User: Which surface of the target does this minibinder cover? The target is a transposase IS204/IS1001/IS1096/IS1165 helix-turn-helix domain-containing protein from Bacteroidota.

Target: MNSTQIFEMALGLEKPWYVKEIKMDQAEGAGHGQIDIYLDFEKGHRFAGGKVYDTMERTWQHLNFFQHTCFLHARVPRVENSTGKVETVQVPWARPGSGFTLLFEAFGMLLIESEMPVNKAAGVLDIYPSVFGTSFPTGSKKPTMRTSNQG

Starting binder: DKTVEELFKEAIKLMKEVIKEAAKKVKKSNDPDKSEYIIEQWQDINAAFGDILLSLANDDVSEEEKKKALKKHIEALKKFLKELKSQ

Computed backbone of the complex, before any changes:
Amino acid sequence: MNSTQIFEMALGLEKPWYVKEIKMDQAEGAGHGQIDIYLDFEKGHRFAGGKVYDTMERTWQHLNFFQHTCFLHARVPRVENSTGKVETVQVPWARPGSGFTLLFEAFGMLLIESEMPVNKAAGVLDIYPSVFGTSFPTGSKKPTMRTSNQG
Amino acid sequence: DKTVEELFKEAIKLMKEVIKEAAKKVKKSNDPDKSEYIIEQWQDINAAFGDILLSLANDDVSEEEKKKALKKHIEALKKFLKELKSQ
Repeated sequence: MNSTQIFEMALGLEKPWYVKEIKMDQAEGAGHGQIDIYLDFEKGHRFAGGKVYDTMERTWQHLNFFQHTCFLHARVPRVENSTGKVETVQVPWARPGSGFTLLFEAFGMLLIESEMPVNKAAGVLDIYPSVFGTSFPTGSKKPTMRTSNQG
Repeated sequence: DKTVEELFKEAIKLMKEVIKEAAKKVKKSNDPDKSEYIIEQWQDINAAFGDILLSLANDDVSEEEKKKALKKHIEALKKFLKELKSQ
């Protein structure tokens, strides 16, 4: 079992998506490292039967794997549907209730259900709003943008 | 004798079960100290799992050391899951 397979399993990633590359940067003395996970889809794959029209690179911050900040990078395809309209494919790691990273979604819900103050929960998760907003219900309890700032 | 892959799949399955039970207990509990304990235990488990992922991805770590780390993590998960389910 190689490193890409390990991370594919840990993320719950399924075809056509796979881990292309992992870059690990170990911080010295800072106590804070970075993991970059590059995701891609199988060449020639047809989403909902449509041919890939083009791709656009995007980056998401994922919940931490231990003390390292984790970023996901992927080529996001657009496909031409049966009506000729070009639509962006929804990636499994960026929609609510997808099950892609169930471990992290469930953990975030655990913090919200314990009524932890939003700025404290965001600090514990070390996440940005784009990830936090896509992983949790948008109700009245939105997290604050305080993870990279002083408390 | 389970392989590294089999042990890793077992660990993932147990982590999912632990999260599910922990969320249920926190949701039903009005005791903030109990909720904080559960959250802290999960944070420790998650940190340990991150260390395991790095070890599994490191070719310099022997298969035997990989199995040992996974077995230790599985035992910790089983212990916490039992604690969560016992009232």

Reply: It covers a largely hydrophobic surface formed by the target's N-terminal helix around Ile6, Met9 and Ala10, a loop carrying Phe65, and a helical stretch from Leu103 to Ser114. Two helices of the 87-residue binder lie across it. All structures and binding effects here are inferred by computation, not observed in experiments. Each design is built from the best so far, the incumbent, and compared with it.

User: What happens with A23L, Q43I, G50L and D51M in the binder?

Reply: The design scores below the starting binder. Originally, Ala23 in helix 1 grazes target Leu110 and Glu113. In helix 2, Gln43 rests on target Phe107, while Gly50 and Asp51 lie near target Phe66. Hydrophobic replacements might seem to suit these neighbours, but no reliable bound arrangement emerges, so the cause is unclear.

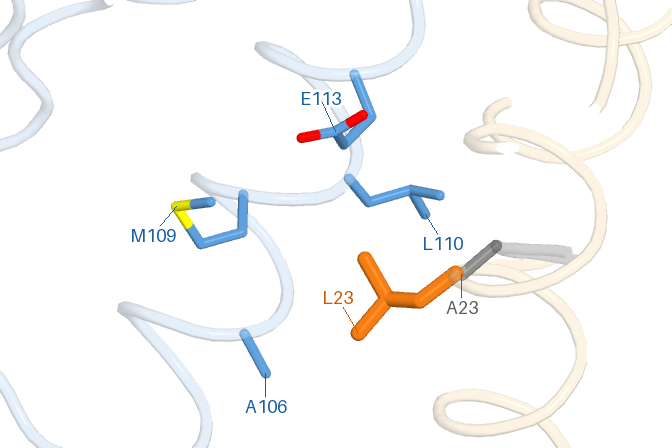
Binder substitution A23L, with the old side chain gray, the new one orange, and target Ala106, Met109, Leu110 and Glu113 blue. These views use one predicted model apiece and draw its polar contacts as dashes; some don't hold up in repeat predictions, and the text doesn't count them.

User: How about I38L, G50A, D51E and L54H?

Reply: This is a poorer predicted binder than the incumbent. All lie in helix 2, where Ile38 has no stable target partner, Gly50 and Asp51 skim target Phe66, and Leu54 just reaches target Met24. The new complex is too uncertain to show which substitution matters.

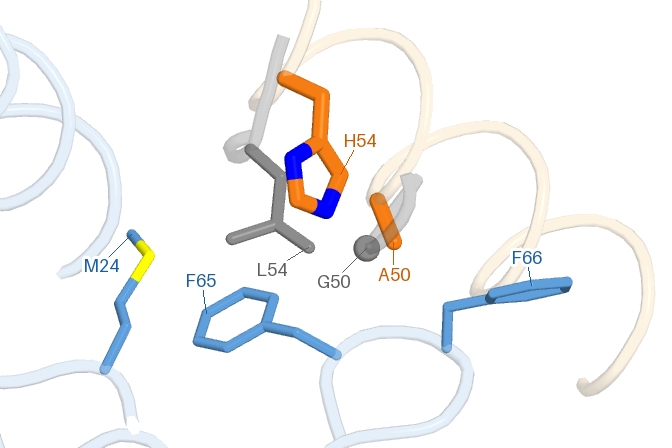
Binder G50A and L54H beside target Met24, Phe65 and Phe66.

User: And E5W?

Reply: It scores below the incumbent. Binder Glu5, early in helix 1, lies against target Met1. Tryptophan removes a charge and adds a bulky ring, which may fit this edge poorly, though its contacts cannot be reliably modelled.

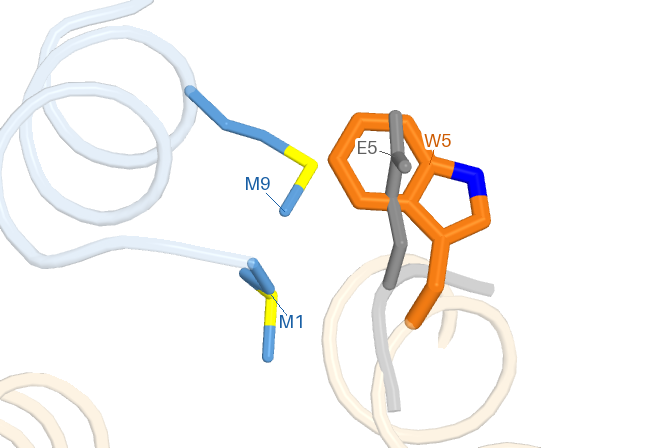
Binder E5W near target Met1 and Met9.

User: What do W42I and L53W do?

Reply: Together they make a poorer predicted binder. In helix 2, Trp42 sits against target Phe107, and Leu53 nestles among target Phe7, Ala10 and Phe65. Losing an aromatic contact or crowding the second site could be responsible, but there is no trustworthy pose to distinguish them.

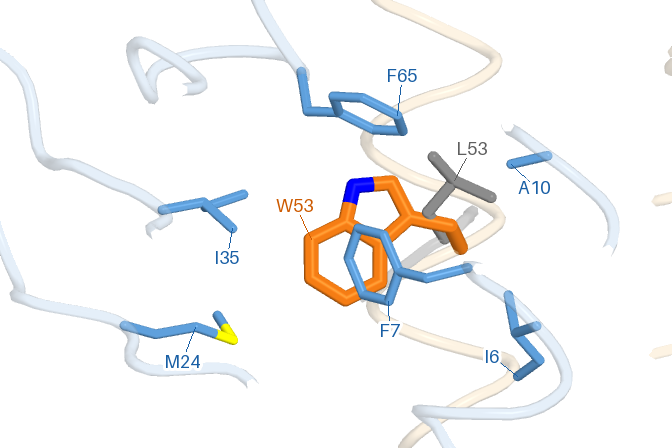
Binder L53W among target Ile6, Phe7, Ala10 and Phe65.

User: What about I12W?

Reply: The design scores below the incumbent. Binder Ile12 fits against Met9 and Ala10 of the target's N-terminal helix. Helices that meet at an alanine often leave little room, so tryptophan may be too large, although its placement is unresolved.

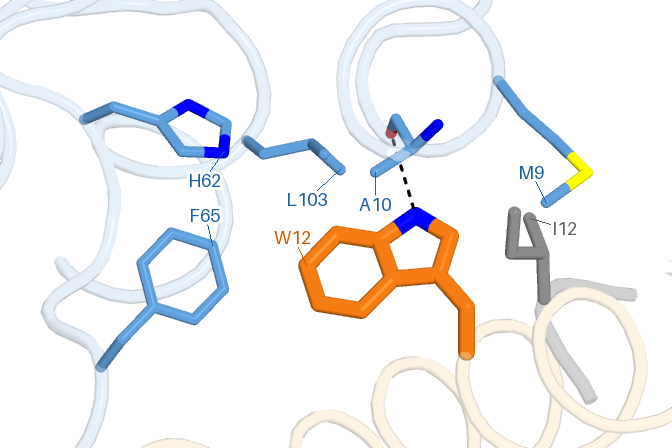
Binder I12W with target Met9, Ala10, His62, Phe65 and Leu103.

User: How do V4A and L54F fare?

Reply: They score about level with the incumbent and are not kept. Binder position 4 only brushes target Met1 with either side chain. Where Leu54 hardly reaches target Met24, Phe54 settles against Met24, Ile35 and His68. Binder Gln43 and Asp51 also gain packing with target Val124 and Phe66, respectively. Here, extra contact brings no clear predicted benefit.

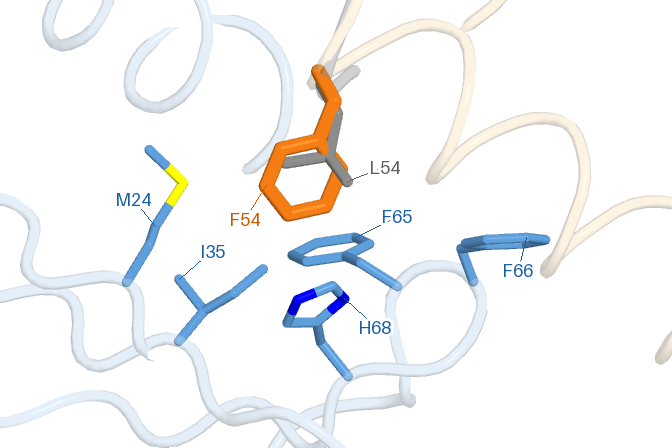
Binder L54F beside target Met24, Ile35 and His68.

User: What comes of M15E, A22Q, L53F and A57L?

Reply: The result is a poorer predicted binder. Binder Met15 has no lasting target contact, so a charge there might disturb the binder's own fold. Ala22 skims target Leu110, Ala57 skims target Ser3 and Ile6, and Leu53 meets target Phe7, Ala10 and Phe65. Enlarging these residues could cause crowding, but no dependable complex confirms it.

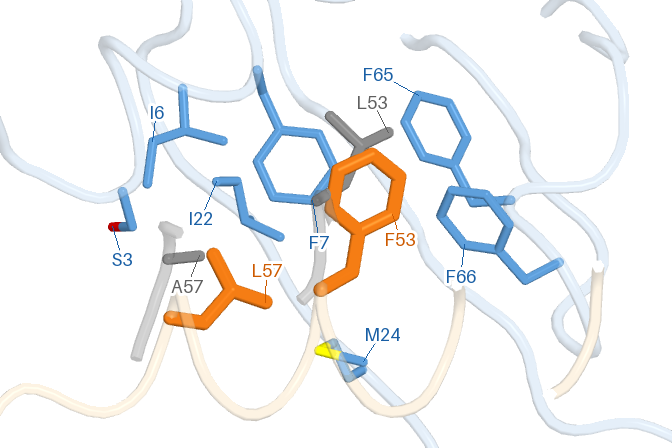
Binder L53F and A57L near target Ser3, Ile6, Phe7 and Phe65.

User: And L53R with L54F?

Reply: That pair scores below the incumbent, and its position on the target is uncertain. Binder Phe54 is tolerated alongside V4A, so suspicion falls on Arg53. Its large guanidinium group may fit badly where leucine meets target Phe7, Ala10 and Phe65, although this design does not isolate it.

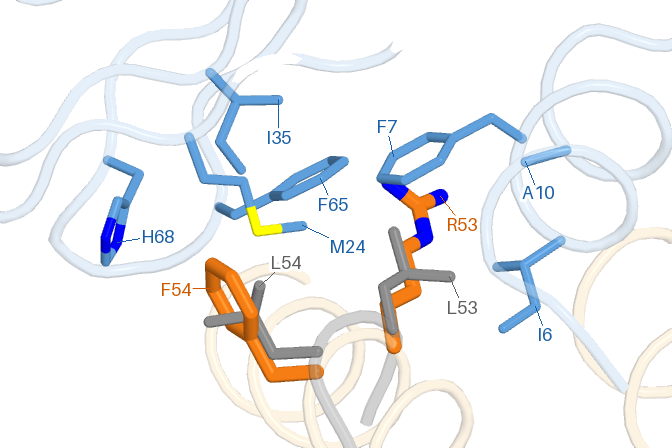
Binder L53R and L54F with target Phe7, Ala10, Met24, Phe65 and His68.

User: What happens with A23H and L53K?

Reply: This design scores far above the incumbent and replaces it, so both substitutions carry forward. Where Ala23 offers only a light touch, His23 lies against target Ala106, Met109, Leu110 and Glu113, hydrogen bonding to Glu113 and the Ala106 backbone. A ring that can both pack and hydrogen bond plausibly suits this mixed patch.

Binder Lys53 retains leucine's contacts with target Ala10 and Phe65, probably through its slender hydrocarbon stem, but loses Phe7. Binder Ala22 also closes onto target Leu110, and binder Asp51 onto target Phe66. The contacts point toward His23, but the gain belongs to the pair.

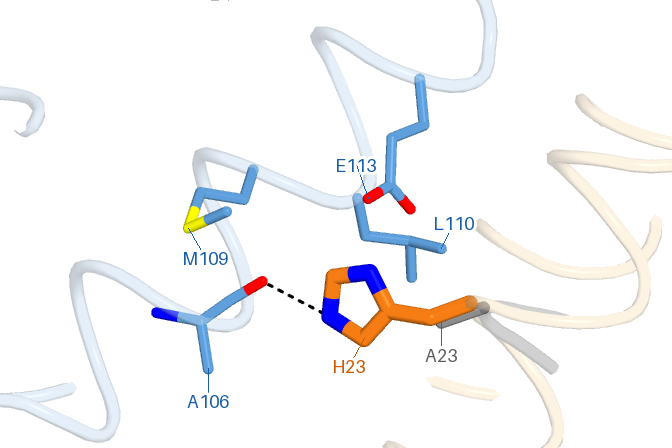
Binder A23H beside target Ala106, Met109, Leu110 and Glu113.

User: How about A22Y, V26Q, Q43H and D51K?

Reply: It is a far poorer predicted binder. In the incumbent, Ala22 and Val26 share target Leu110, with Val26 also covering Glu113 and Ser114. Binder Gln43 meets target Phe107, and binder Asp51 meets target Phe66. A bulky tyrosine and a polar glutamine might disrupt the fit around Leu110, but no convincing pose remains to test that.

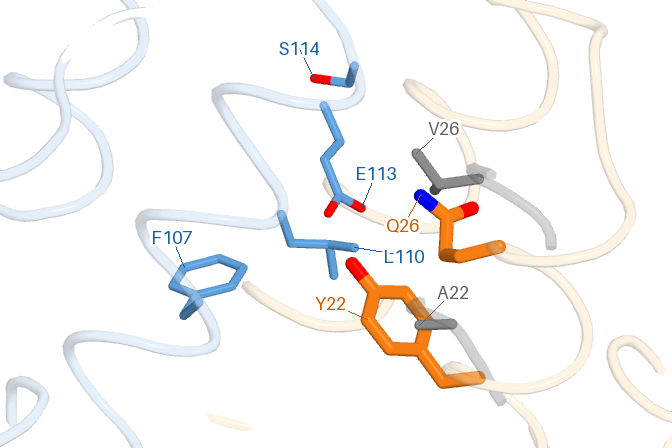
Binder V26Q and A22Y near target Phe107, Leu110, Glu113 and Ser114.

User: What does Q43A do?

Reply: It scores below the incumbent. Binder Gln43 lies against target Phe107, which alanine scarcely reaches. Packing also disappears between binder Ile12 and target Ala10, and between binder His23 and target Glu113. Although polar, glutamine seems to supply length that helps seat the binder.

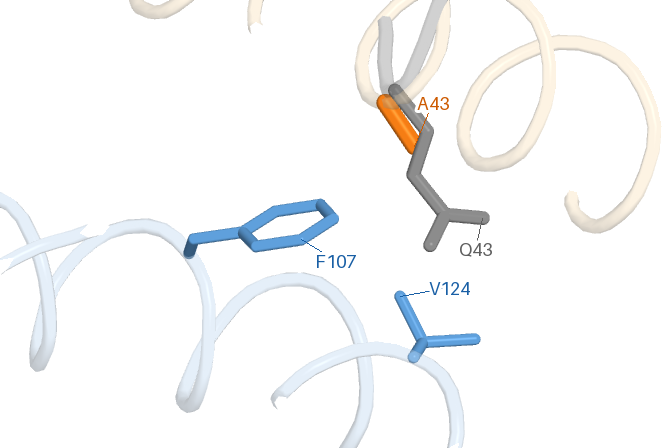
Binder Q43A with target Phe107 and Val124.

User: And N46Y?

Reply: This is a better predicted binder and becomes the incumbent. Asn46, in helix 2, hydrogen bonds to the backbone of target Asn64. Tyrosine gives up that bond and rests against target Leu63 and Leu103. The gain belongs to this substitution alone, probably because covering these leucines with a ring is worth more than the lost bond.

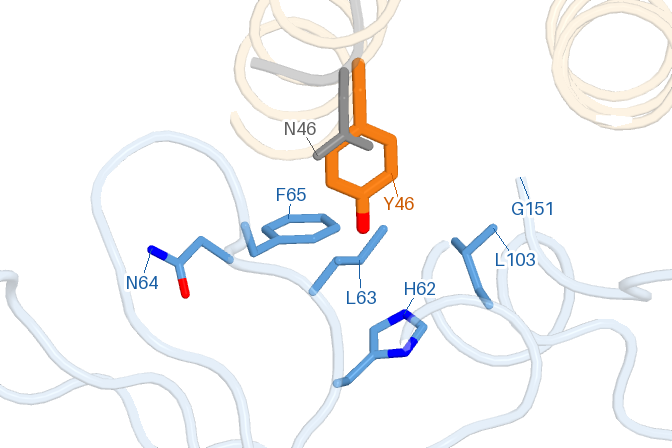
Binder N46Y among target Leu63, Asn64, Phe65 and Leu103.

User: How do K27R and F49W fare?

Reply: They score below the incumbent. Binder Arg27 preserves lysine's packing and salt bridge with target Glu113. Binder Trp49, despite its size, has less contact with target Gly151 than Phe49 does, and binder Lys16 loses target Asn149. These losses near the target's C-terminus may contribute, but neither substitution is isolated.

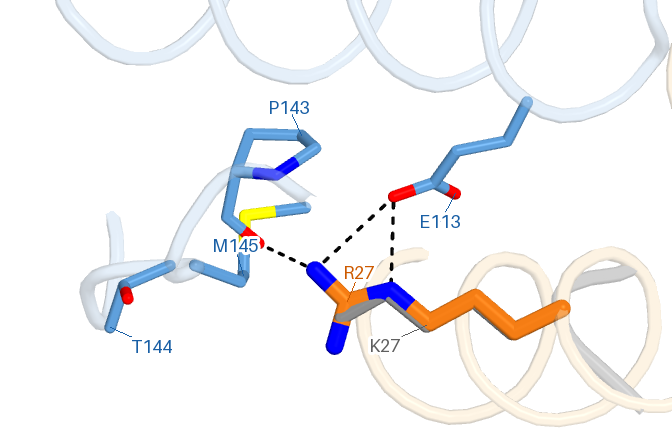
Binder K27R near target Glu113, Pro143, Thr144 and Met145.

User: What about K9R, K16N, A22S and Y46M?

Reply: The design scores far below the incumbent. Binder Arg9 keeps target Met9, and binder Asn16 keeps target Asn149 while adding a hydrogen bond to its backbone. However, binder Ser22 only grazes target Leu110, and binder Met46 loses target Leu103 and hardly reaches Leu63. Binder Trp42 and Ala57 also lose target Leu63 and Ser3, respectively. The lost packing probably outweighs the new bond.

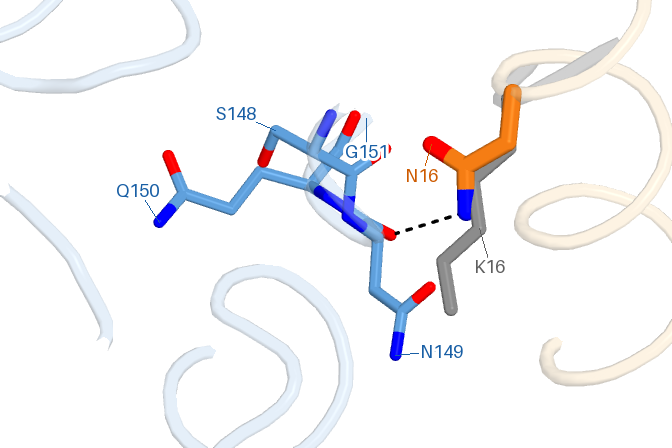
Binder K16N beside target Ser148, Asn149, Gln150 and Gly151.

User: What comes of I19F, A47K, D51R and K53T?

Reply: They give a better predicted binder, and all carry forward. Binder Ile19 only brushes target Leu110, whereas Phe19 spreads over the hydrophobic Ala106, Phe107 and Leu110. Binder Lys47 reaches target Phe66 more fully than alanine does, and Arg51 keeps aspartate's contact there. Long, positive side chains often suit such an aromatic ring.

Binder Thr53 keeps target Phe65 and gains Phe7, giving up Ile6 and a hydrogen bond to the Gly151 backbone. Binder Phe8 and Phe49 gain target Ala10. Meanwhile, Phe8 loses target Met1, Lys16 loses target Asn149, and His23 loses its bond to target Ala106. No single substitution can be credited.

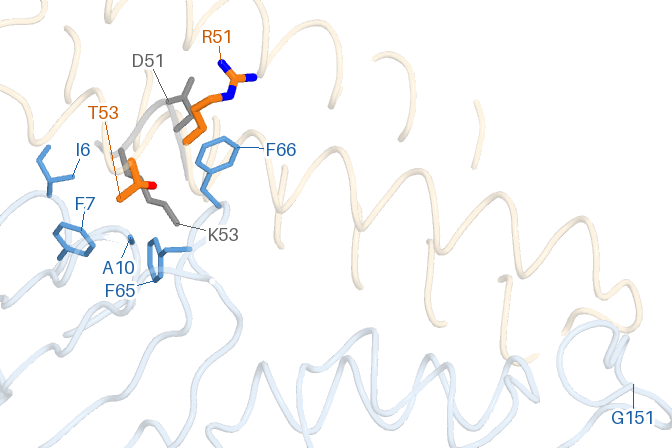
Binder K53T and D51R with target Ile6, Phe7, Phe65, Phe66 and Gly151.

User: And K2M?

Reply: It scores about the same as the incumbent, which stays. Binder position 2 lies in a loop before helix 1, where neither lysine nor methionine makes steady contact with the target.

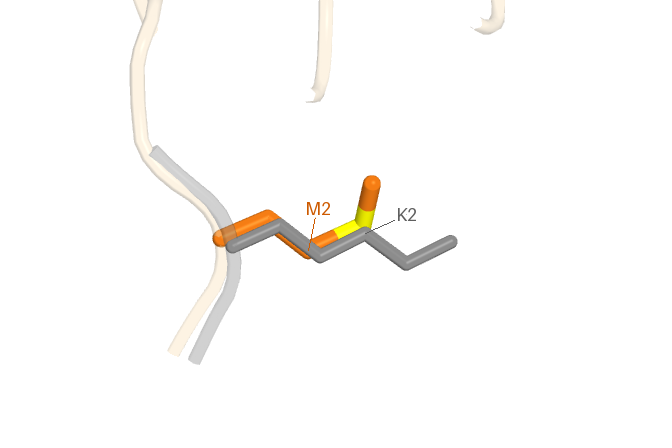
Binder K2M, with no target residue close enough to draw.

User: Which design is best overall?

Reply: The one carrying I19F, A23H, N46Y, A47K, D51R and L53T scores far above the start and has a confidently predicted interface.

Its sequence: DKTVEELFKEAIKLMKEVFKEAHKKVKKSNDPDKSEYIIEQWQDIYKAFGRITLSLANDDVSEEEKKKALKKHIEALKKFLKELKSQ

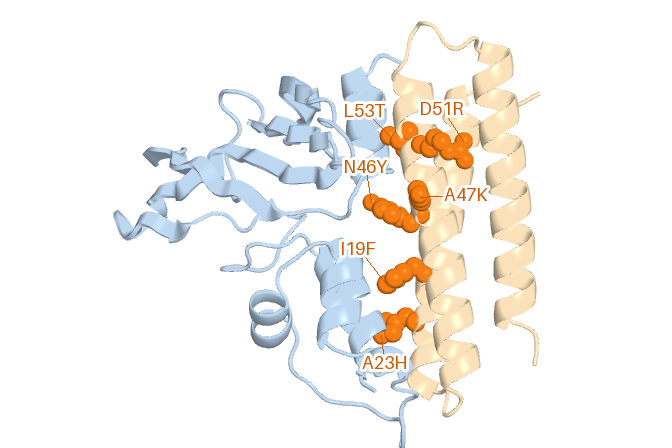
The whole final complex, with the target pale blue, the binder pale orange, and side chains that differ from the start as orange spheres.

User: What does this target want from a binder?

Reply: The predictions favor hydrophobic cover over target Phe107 and Leu110, supplied by binder Phe19, Val26, Ile39 and Trp42. Beside it, binder His23 hydrogen bonds to target Glu113, and binder Glu36 forms a salt bridge with target Lys120. Single substitutions give the clearest support for an aromatic Tyr46 across target Leu63 and Leu103, for Gln43 over alanine against target Phe107, and for Glu5 and Ile12 over tryptophan near the target's N-terminal helix, where binder Phe8 also packs.

Favored only in combinations are the rings at binder positions 19 and 23, long positive side chains at 47 and 51 beside target Phe66, and a compact threonine at 53 against target Phe7 and Phe65. Designs with tryptophan, phenylalanine or arginine at 53 all score below their incumbents, though each carries other substitutions. The predictions argue against adding bulk at snug sites, shortening side chains that already pack, and treating every extra contact as a gain.